# Designing a minibinder against a bacterial Fe2OG dioxygenase

The target is a bacterial Fe2OG dioxygenase domain-containing protein, possibly a single domain of it.

Target sequence: MPAGQPDLFAAAPALPPGFRHWDEAVPREEERALLEAFAALDFAAFAFHGHAGRRRVVSFGRAYDFEREALRDAPPIPPFLLALRGRVAALAGLAPETLGQVLVTEYPPGAAIGWHRDKAVFGDVLGVSLGAPCLFRLRRKAGASWQRASLRLEPRSAYLLRGPARTEWEHSIPPIAEGLRHSVTFRTLRGT

The site consists mostly of target loops: an aromatic stretch running from F46 to basic R54 and R55, the segment from G110 to K119, and a patch around P175. Neighboring strands contribute R137, K141, W146 and R148.

The first baseline is a 64-residue minibinder: MSKTLYYIYVIENGKPVALYIGGLKFLAPDEEPDDPYKDEDDAEDMARVLSSDFPAVEFEVIER

Predicted structure:
Amino acid sequence: MPAGQPDLFAAAPALPPGFRHWDEAVPREEERALLEAFAALDFAAFAFHGHAGRRRVVSFGRAYDFEREALRDAPPIPPFLLALRGRVAALAGLAPETLGQVLVTEYPPGAAIGWHRDKAVFGDVLGVSLGAPCLFRLRRKAGASWQRASLRLEPRSAYLLRGPARTEWEHSIPPIAEGLRHSVTFRTLRGT
Amino acid sequence: MSKTLYYIYVIENGKPVALYIGGLKFLAPDEEPDDPYKDEDDAEDMARVLSSDFPAVEFEVIER
Repeated sequence: MPAGQPDLFAAAPALPPGFRHWDEAVPREEERALLEAFAALDFAAFAFHGHAGRRRVVSFGRAYDFEREALRDAPPIPPFLLALRGRVAALAGLAPETLGQVLVTEYPPGAAIGWHRDKAVFGDVLGVSLGAPCLFRLRRKAGASWQRASLRLEPRSAYLLRGPARTEWEHSIPPIAEGLRHSVTFRTLRGT
Repeated sequence: MSKTLYYIYVIENGKPVALYIGGLKFLAPDEEPDDPYKDEDDAEDMARVLSSDFPAVEFEVIER
């Protein structure tokens, strides 16, 4: 190795501890059925402090009320999501009924989510990605700079945020360039 | 000695009305956040994402 040469064979940045990811976690036929069922859902624009976002959402089981900063009841989890809940619960080693909150999100072109961590009322977070792919970015403060990681979320993939990935790292999705993405997010609840 | 810091403001009618501090949380525009941005590119990235996500809201990065 020449003097002063950076390590050209350094491994790609490791994903955060407690982050897990599975490609093809959902069969193609299940994805198609889910996307068809989503057409009947009553999506609303995500709103925060009176500002409407591009992404559209609907919650089941429980929902987070951003204005009151508290959980509220939401409509029961519909039967067509129960098989998916069972699948992701098995991946995460959880009993399905512990996933008491479900959020279905629709991402048209331009939709994004800024850097954040899920609200402290939630425990483990499992996400399922359907339709258009996206870049999933993660970061954590490291002194005056950031540790960074990213991966492409392919259609029919799932991820788990647990441990440091859930509590120390933020995540973000930059604007969706084209196509329609859906996600289904399942969360456990702290203290329940 | 002192370092340039970067702040992401919500602008309404040409003036700052809120300071964005992450996690979809805001402070009054005259408050000092615990952890302002130290890197302009990071602040601009966040403002770009927020503007794309909330197209009716004006976000502006201001250095101080």

Each design mutates the baseline, meaning the best binder so far, and is compared with it. All structures here are modeled, and every effect on binding is a prediction, not a measurement.

## Design 1

Problem: My colleague thinks D42E with D45Q weakens predicted binding. Is that true?

Solution: Yes, your colleague is right. In the baseline's first helix, D42 pairs with target R148 and hydrogen-bonds to W146, while D45 does likewise with R137 and W115. The variant cannot be placed confidently. Lengthening one acid and neutralizing the other may disrupt these pairings.

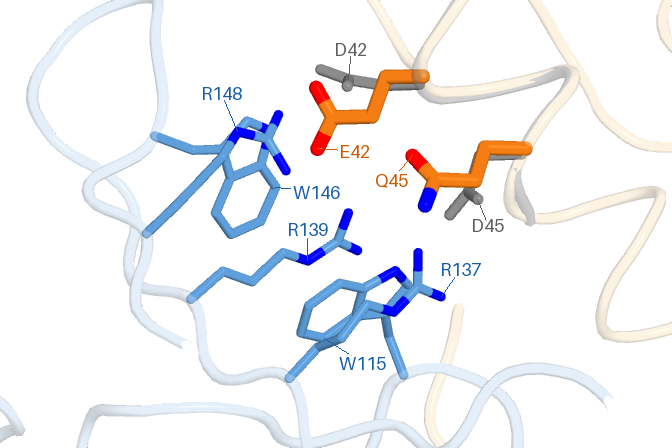
D42E and D45Q overlaid on the baseline pose near target W115, R137, W146 and R148, with old side chains gray, new ones orange and target residues blue. These views use one predicted model apiece and draw its polar contacts as dashes; only those that persist from model to model count as bonds in the text.

## Design 2

Problem: I'm curious: does P55K leave the target bound more firmly in the model?

Solution: No, less firmly. The binder's loop residue P55 rests against target R54. Lysine gives up proline's rigidity and brings positive charge toward an arginine. Either could explain the loss, though the variant's pose is uncertain.

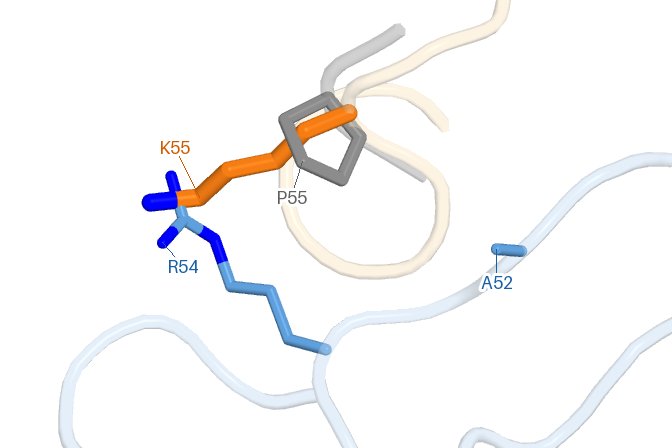
P55K overlaid on the baseline pose beside target A52 and R54.

## Design 3

Problem: Do L24M and V49Y leave predicted binding intact?

Solution: No, they impair it. The binder's loop residue L24 lies against target F46 and F48, while helical V49 grazes G114, I173, P175 and their neighbors. No reliable pose emerges. Tyrosine may crowd that space, or flexible methionine may fit the rings less well.

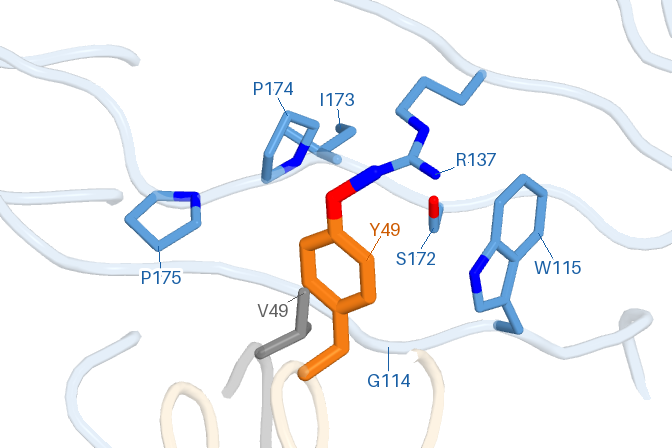
V49Y near target G114, R137, I173 and P175.

## Design 4

Problem: A colleague expects S52W with V57T to bind more poorly. Does the model agree?

Solution: Yes, it predicts poorer binding. The binder's helical S52 hydrogen-bonds with target R54 and the G110 backbone and touches P175; loop residue V57 meets H51. The new arrangement is uncertain, but tryptophan may be too bulky, and threonine makes a greasy contact more polar.

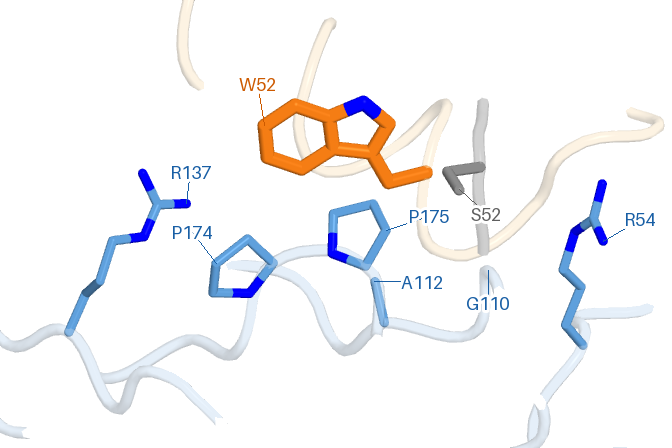
S52W among target R54, G110 and P175.

## Design 5

Problem: Would D53N with F54A be expected to hold the target more firmly?

Solution: No, less firmly. The binder's helical D53 forms a salt bridge with target R55, and F54, in the following loop, packs against F46 and H51 through G53. Removing both charge and ring plausibly costs two anchors, and the model finds no dependable placement.

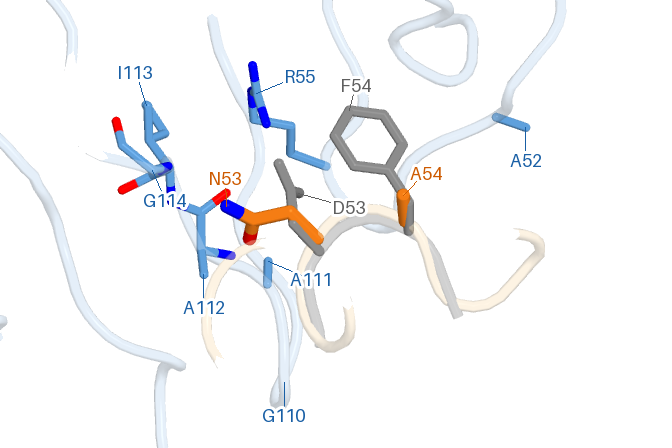
D53N and F54A overlaid on the baseline pose near target A52, R55 and A112.

## Design 6

Problem: Does predicted binding survive V49I with D53S?

Solution: No, it suffers. Both sit in the binder's helix: isoleucine enlarges a residue that skims target I173 and P175, and serine removes the charge facing R55. The lost salt bridge is a suspect, but paired mutations and an uncertain pose leave the cause open.

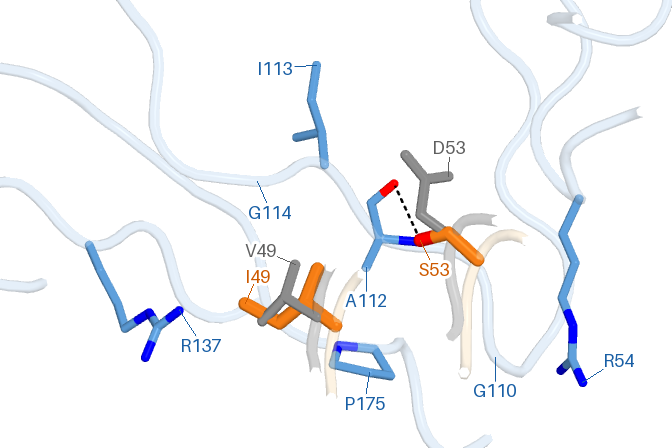
V49I and D53S near target R54, A112 and P175.

## Design 7

Problem: Is my colleague right that R48M with S52M lowers predicted affinity?

Solution: Yes, it falls. The binder's helical R48 has no lasting target contact, whereas S52 hydrogen-bonds to the G110 backbone. The variant is not confidently positioned. As in design 4, a larger residue replaces the serine, hinting at limited room.

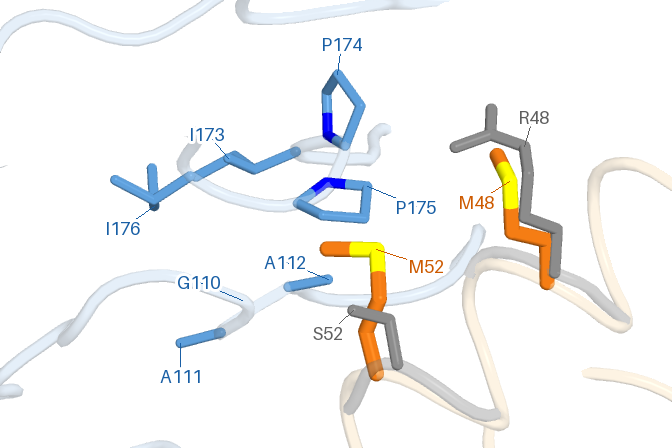
R48M and S52M overlaid on the baseline pose near target G110, I173 and P175.

## Design 8

Problem: I wonder, do F26Y and A56D give a firmer predicted grip?

Solution: Yes, far firmer. On the binder's third strand, Y26 keeps phenylalanine's packing against target F48 and H49, while loop residue D56 reaches H51, a contact alanine lacks. Binder V10 and Y20 also join in at F48, with V10 touching H49 too. This broader packing may explain the gain, though neither mutation is isolated. Both enter the baseline.

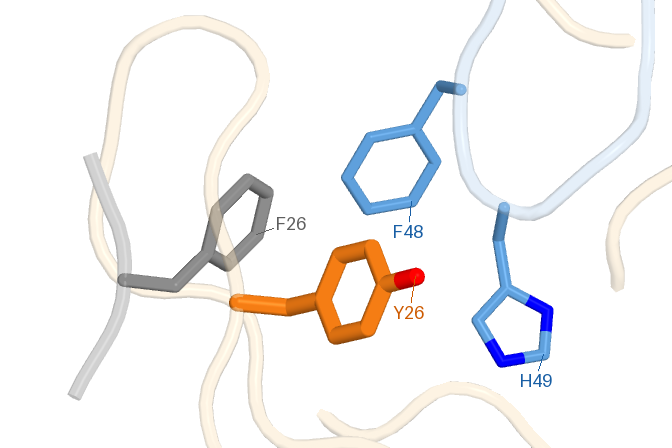
F26Y beside target F48 and H49.

## Design 9

Problem: Do E12Q and Y26F preserve predicted binding?

Solution: No, they impair it severely. E12, on the binder's first strand, brushes target H49; Y26 packs against F48 and H49. The variant loses a charge and a hydroxyl and has no trustworthy pose. The hydroxyl may matter, but the contacts do not show why.

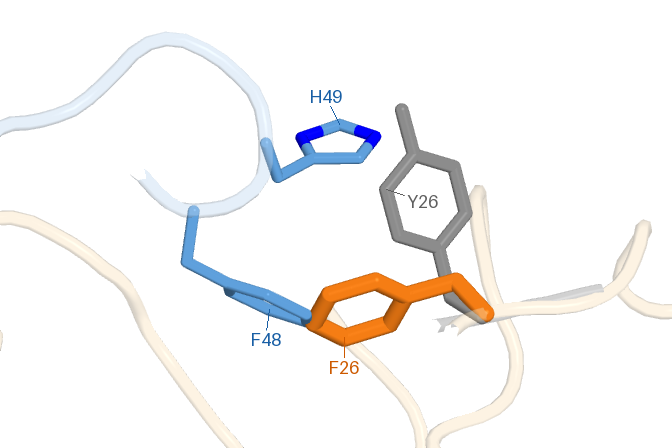
Y26F overlaid on the baseline pose beside target F48 and H49.

## Design 10

Problem: My colleague suspects K25R with F54A binds worse in the model. Your opinion?

Solution: Much worse. The binder's strand residue K25 pairs with target E69, and F54 nestles among F46, A47, F48, A52 and G53. Arginine keeps the charge while alanine removes the ring, making F54A the likelier cause, though the new pose is unreliable.

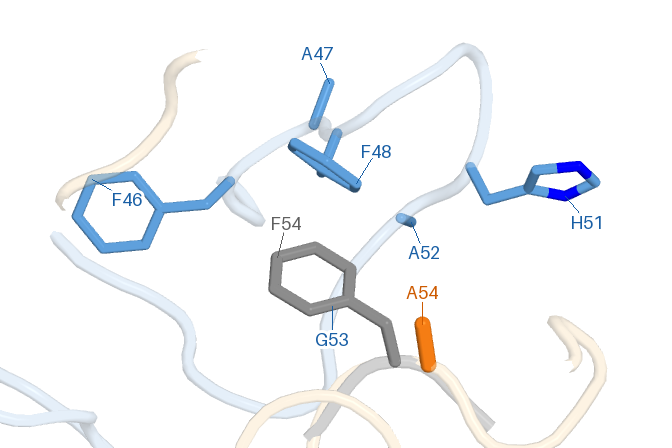
F54A overlaid on the baseline pose among target F46, F48 and A52.

## Design 11

Problem: Might V10L with D56Y tighten predicted binding?

Solution: No, it loosens greatly. The binder's V10 packs from the first strand onto target F48 and H49, and D56 touches H51. Both replacements are bulkier and could crowd this loop, but the model cannot settle on a pose.

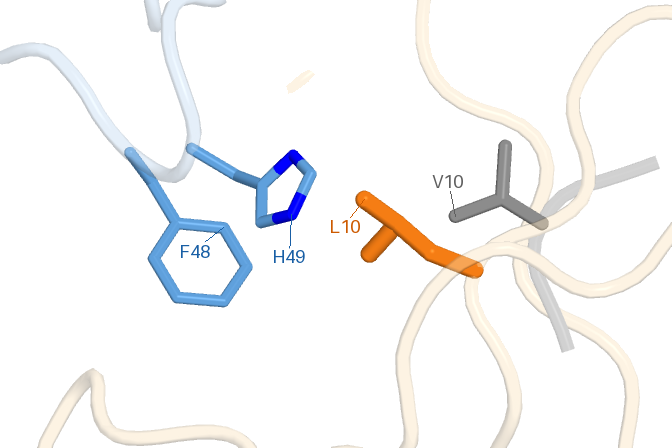
V10L beside target F48 and H49.

## Design 12

Problem: Does V10I alone leave predicted binding intact?

Solution: No, it impairs it badly. Isoleucine touches target F48 and H49 just as valine does, so the contacts do not explain the drop. Together with design 11, this suggests little tolerance for extra bulk.

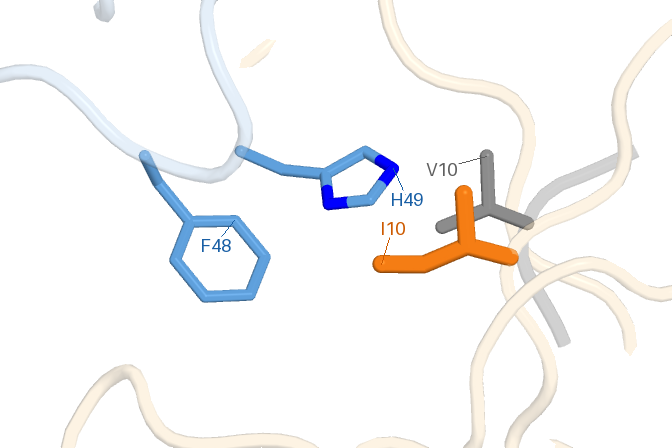
V10I against target F48 and H49.

## Design 13

Problem: Is F54Y predicted to bind more poorly, as my colleague believes?

Solution: Yes, far more poorly. The binder's tyrosine keeps target F48, A52 and G53 but loses F46 and A47. Its hydroxyl probably shifts the ring within a snug, nonpolar site. With the alanine variants, this points to phenylalanine as the best fit tried.

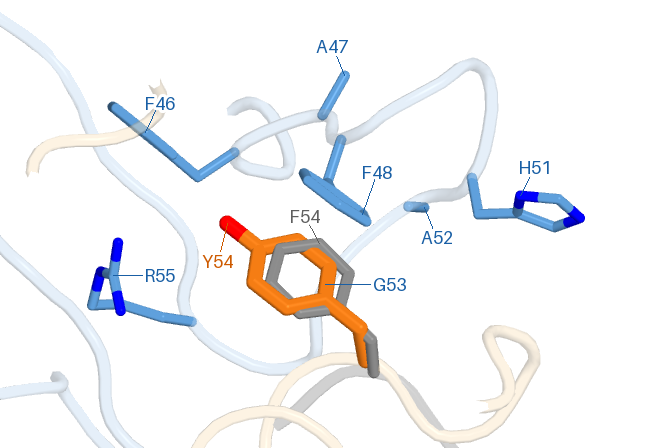
F54Y among target F46, A47, F48 and A52.

## Design 14

Problem: I'd appreciate your insight: do Y37N and D53E make predicted binding firmer?

Solution: Yes, firmer. Binder loop position 37 makes no steady target contact either way. E53 keeps aspartate's salt bridge with target R55, adds hydrogen bonds to the R54 and R55 backbone, and packs more widely. Its longer reach plausibly helps, although Y37N may contribute. Elsewhere, binder D45 loses its hydrogen bond to W115, and M46 its packing on G114. Both mutations carry forward.

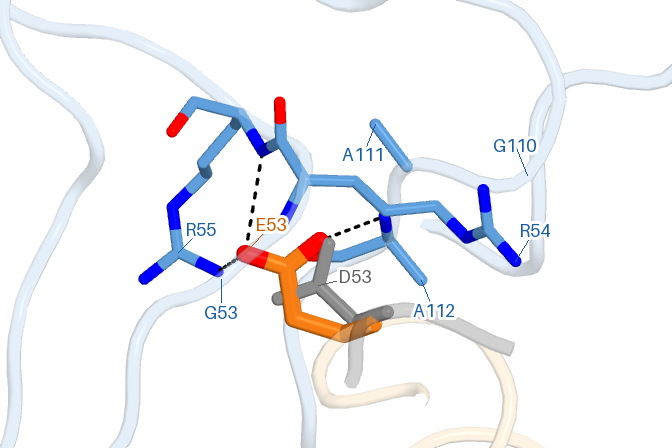
D53E near target G53, R54, R55 and A112.

## Design 15

Problem: Does M46E leave predicted binding intact?

Solution: Yes, and improves it. The binder's helical M46 now only grazes target W115 and R139. Glutamate packs against G114 and W115 and hydrogen-bonds to the W115 backbone, which methionine does not. That likely outweighs binder K25 drawing near like-charged target K119. M46E joins the baseline.

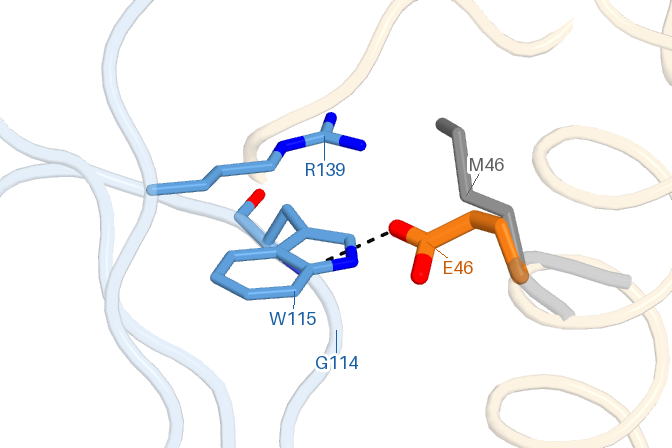
M46E beside target G114, W115 and R139.

## Design 16

Problem: My colleague thinks D56A with E60K weakens predicted binding. Is that so?

Solution: No, it is comparable. Binder A56 still touches target H51, and position 60, on the fourth strand, has no steady target contact before or after. The charge at 56 seems dispensable here. The baseline stays unchanged.

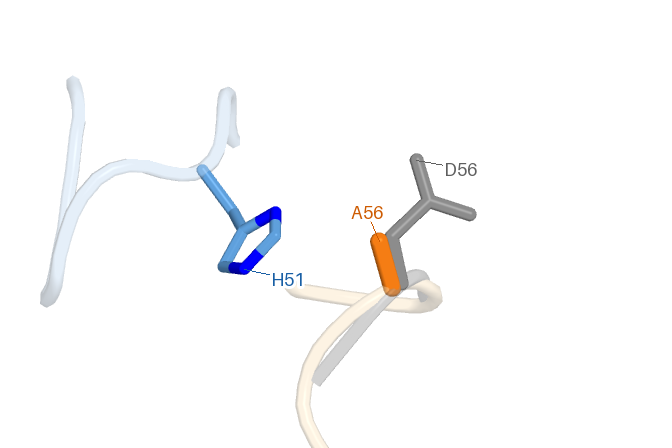
D56A beside target H51.

## Design 17

Problem: With V10L and E53R, is the target expected to be bound more firmly?

Solution: No, far less firmly. Leucine enlarges the binder's V10 against target F48, and arginine replaces E53's attraction to R55 with likely repulsion. Either could be responsible, and the variant's placement is doubtful.

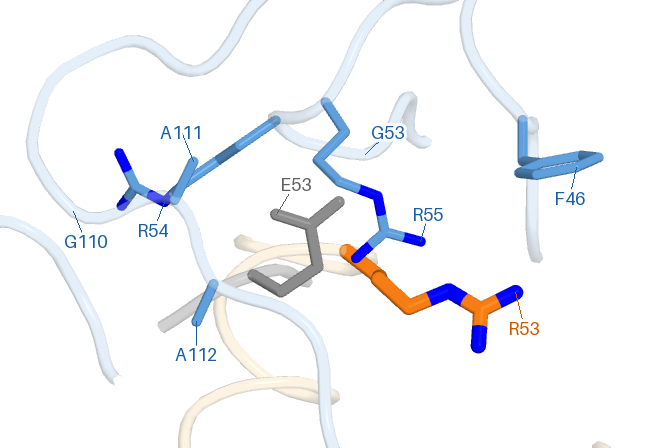
E53R near target R54, R55 and A112.

## What the predictions favor

The best binder is design 15, carrying F26Y, Y37N, M46E, D53E and A56D. It has a confidently modeled interface and is predicted to bind far better than the start.

Final sequence: MSKTLYYIYVIENGKPVALYIGGLKYLAPDEEPDDPNKDEDDAEDEARVLSSEFPDVEFEVIER

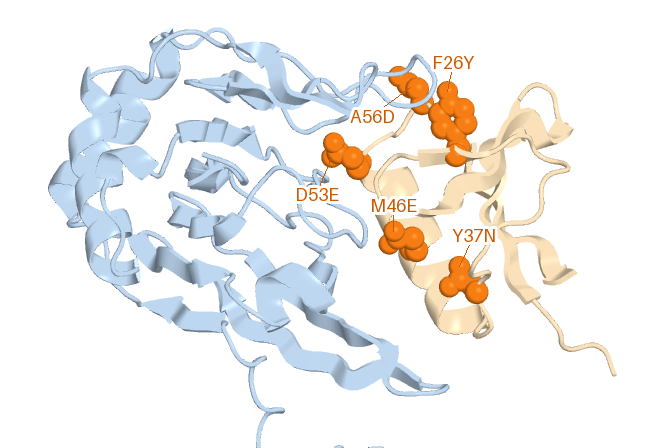
The final complex, with the target pale blue, the binder pale orange and mutated side chains as orange spheres.

The predictions favor a closely fitted cluster around target F48, built from binder V10, Y20, L24, Y26, F54 and F59. Valine at 10 and phenylalanine at 54 have direct support from single mutations, as does proline at 55 against target R54. Tyrosine at 26 is supported only by paired changes, and position 56 accepts aspartate or alanine.

The target's basic residues and exposed backbone appear to suit acids. Binder E53 meets R55, and E46 bonds to the W115 backbone, while D35, D42 and D45 pair with K141, R148 and R137, respectively. A small polar serine seems to suit position 52.

The models argue against enlarging binder position 10, changing the ring at 54 or placing lysine at 55. More tentatively, they discourage added bulk at 49 or 52, altering D42 and D45 together, and neutralizing or reversing the charge at 53.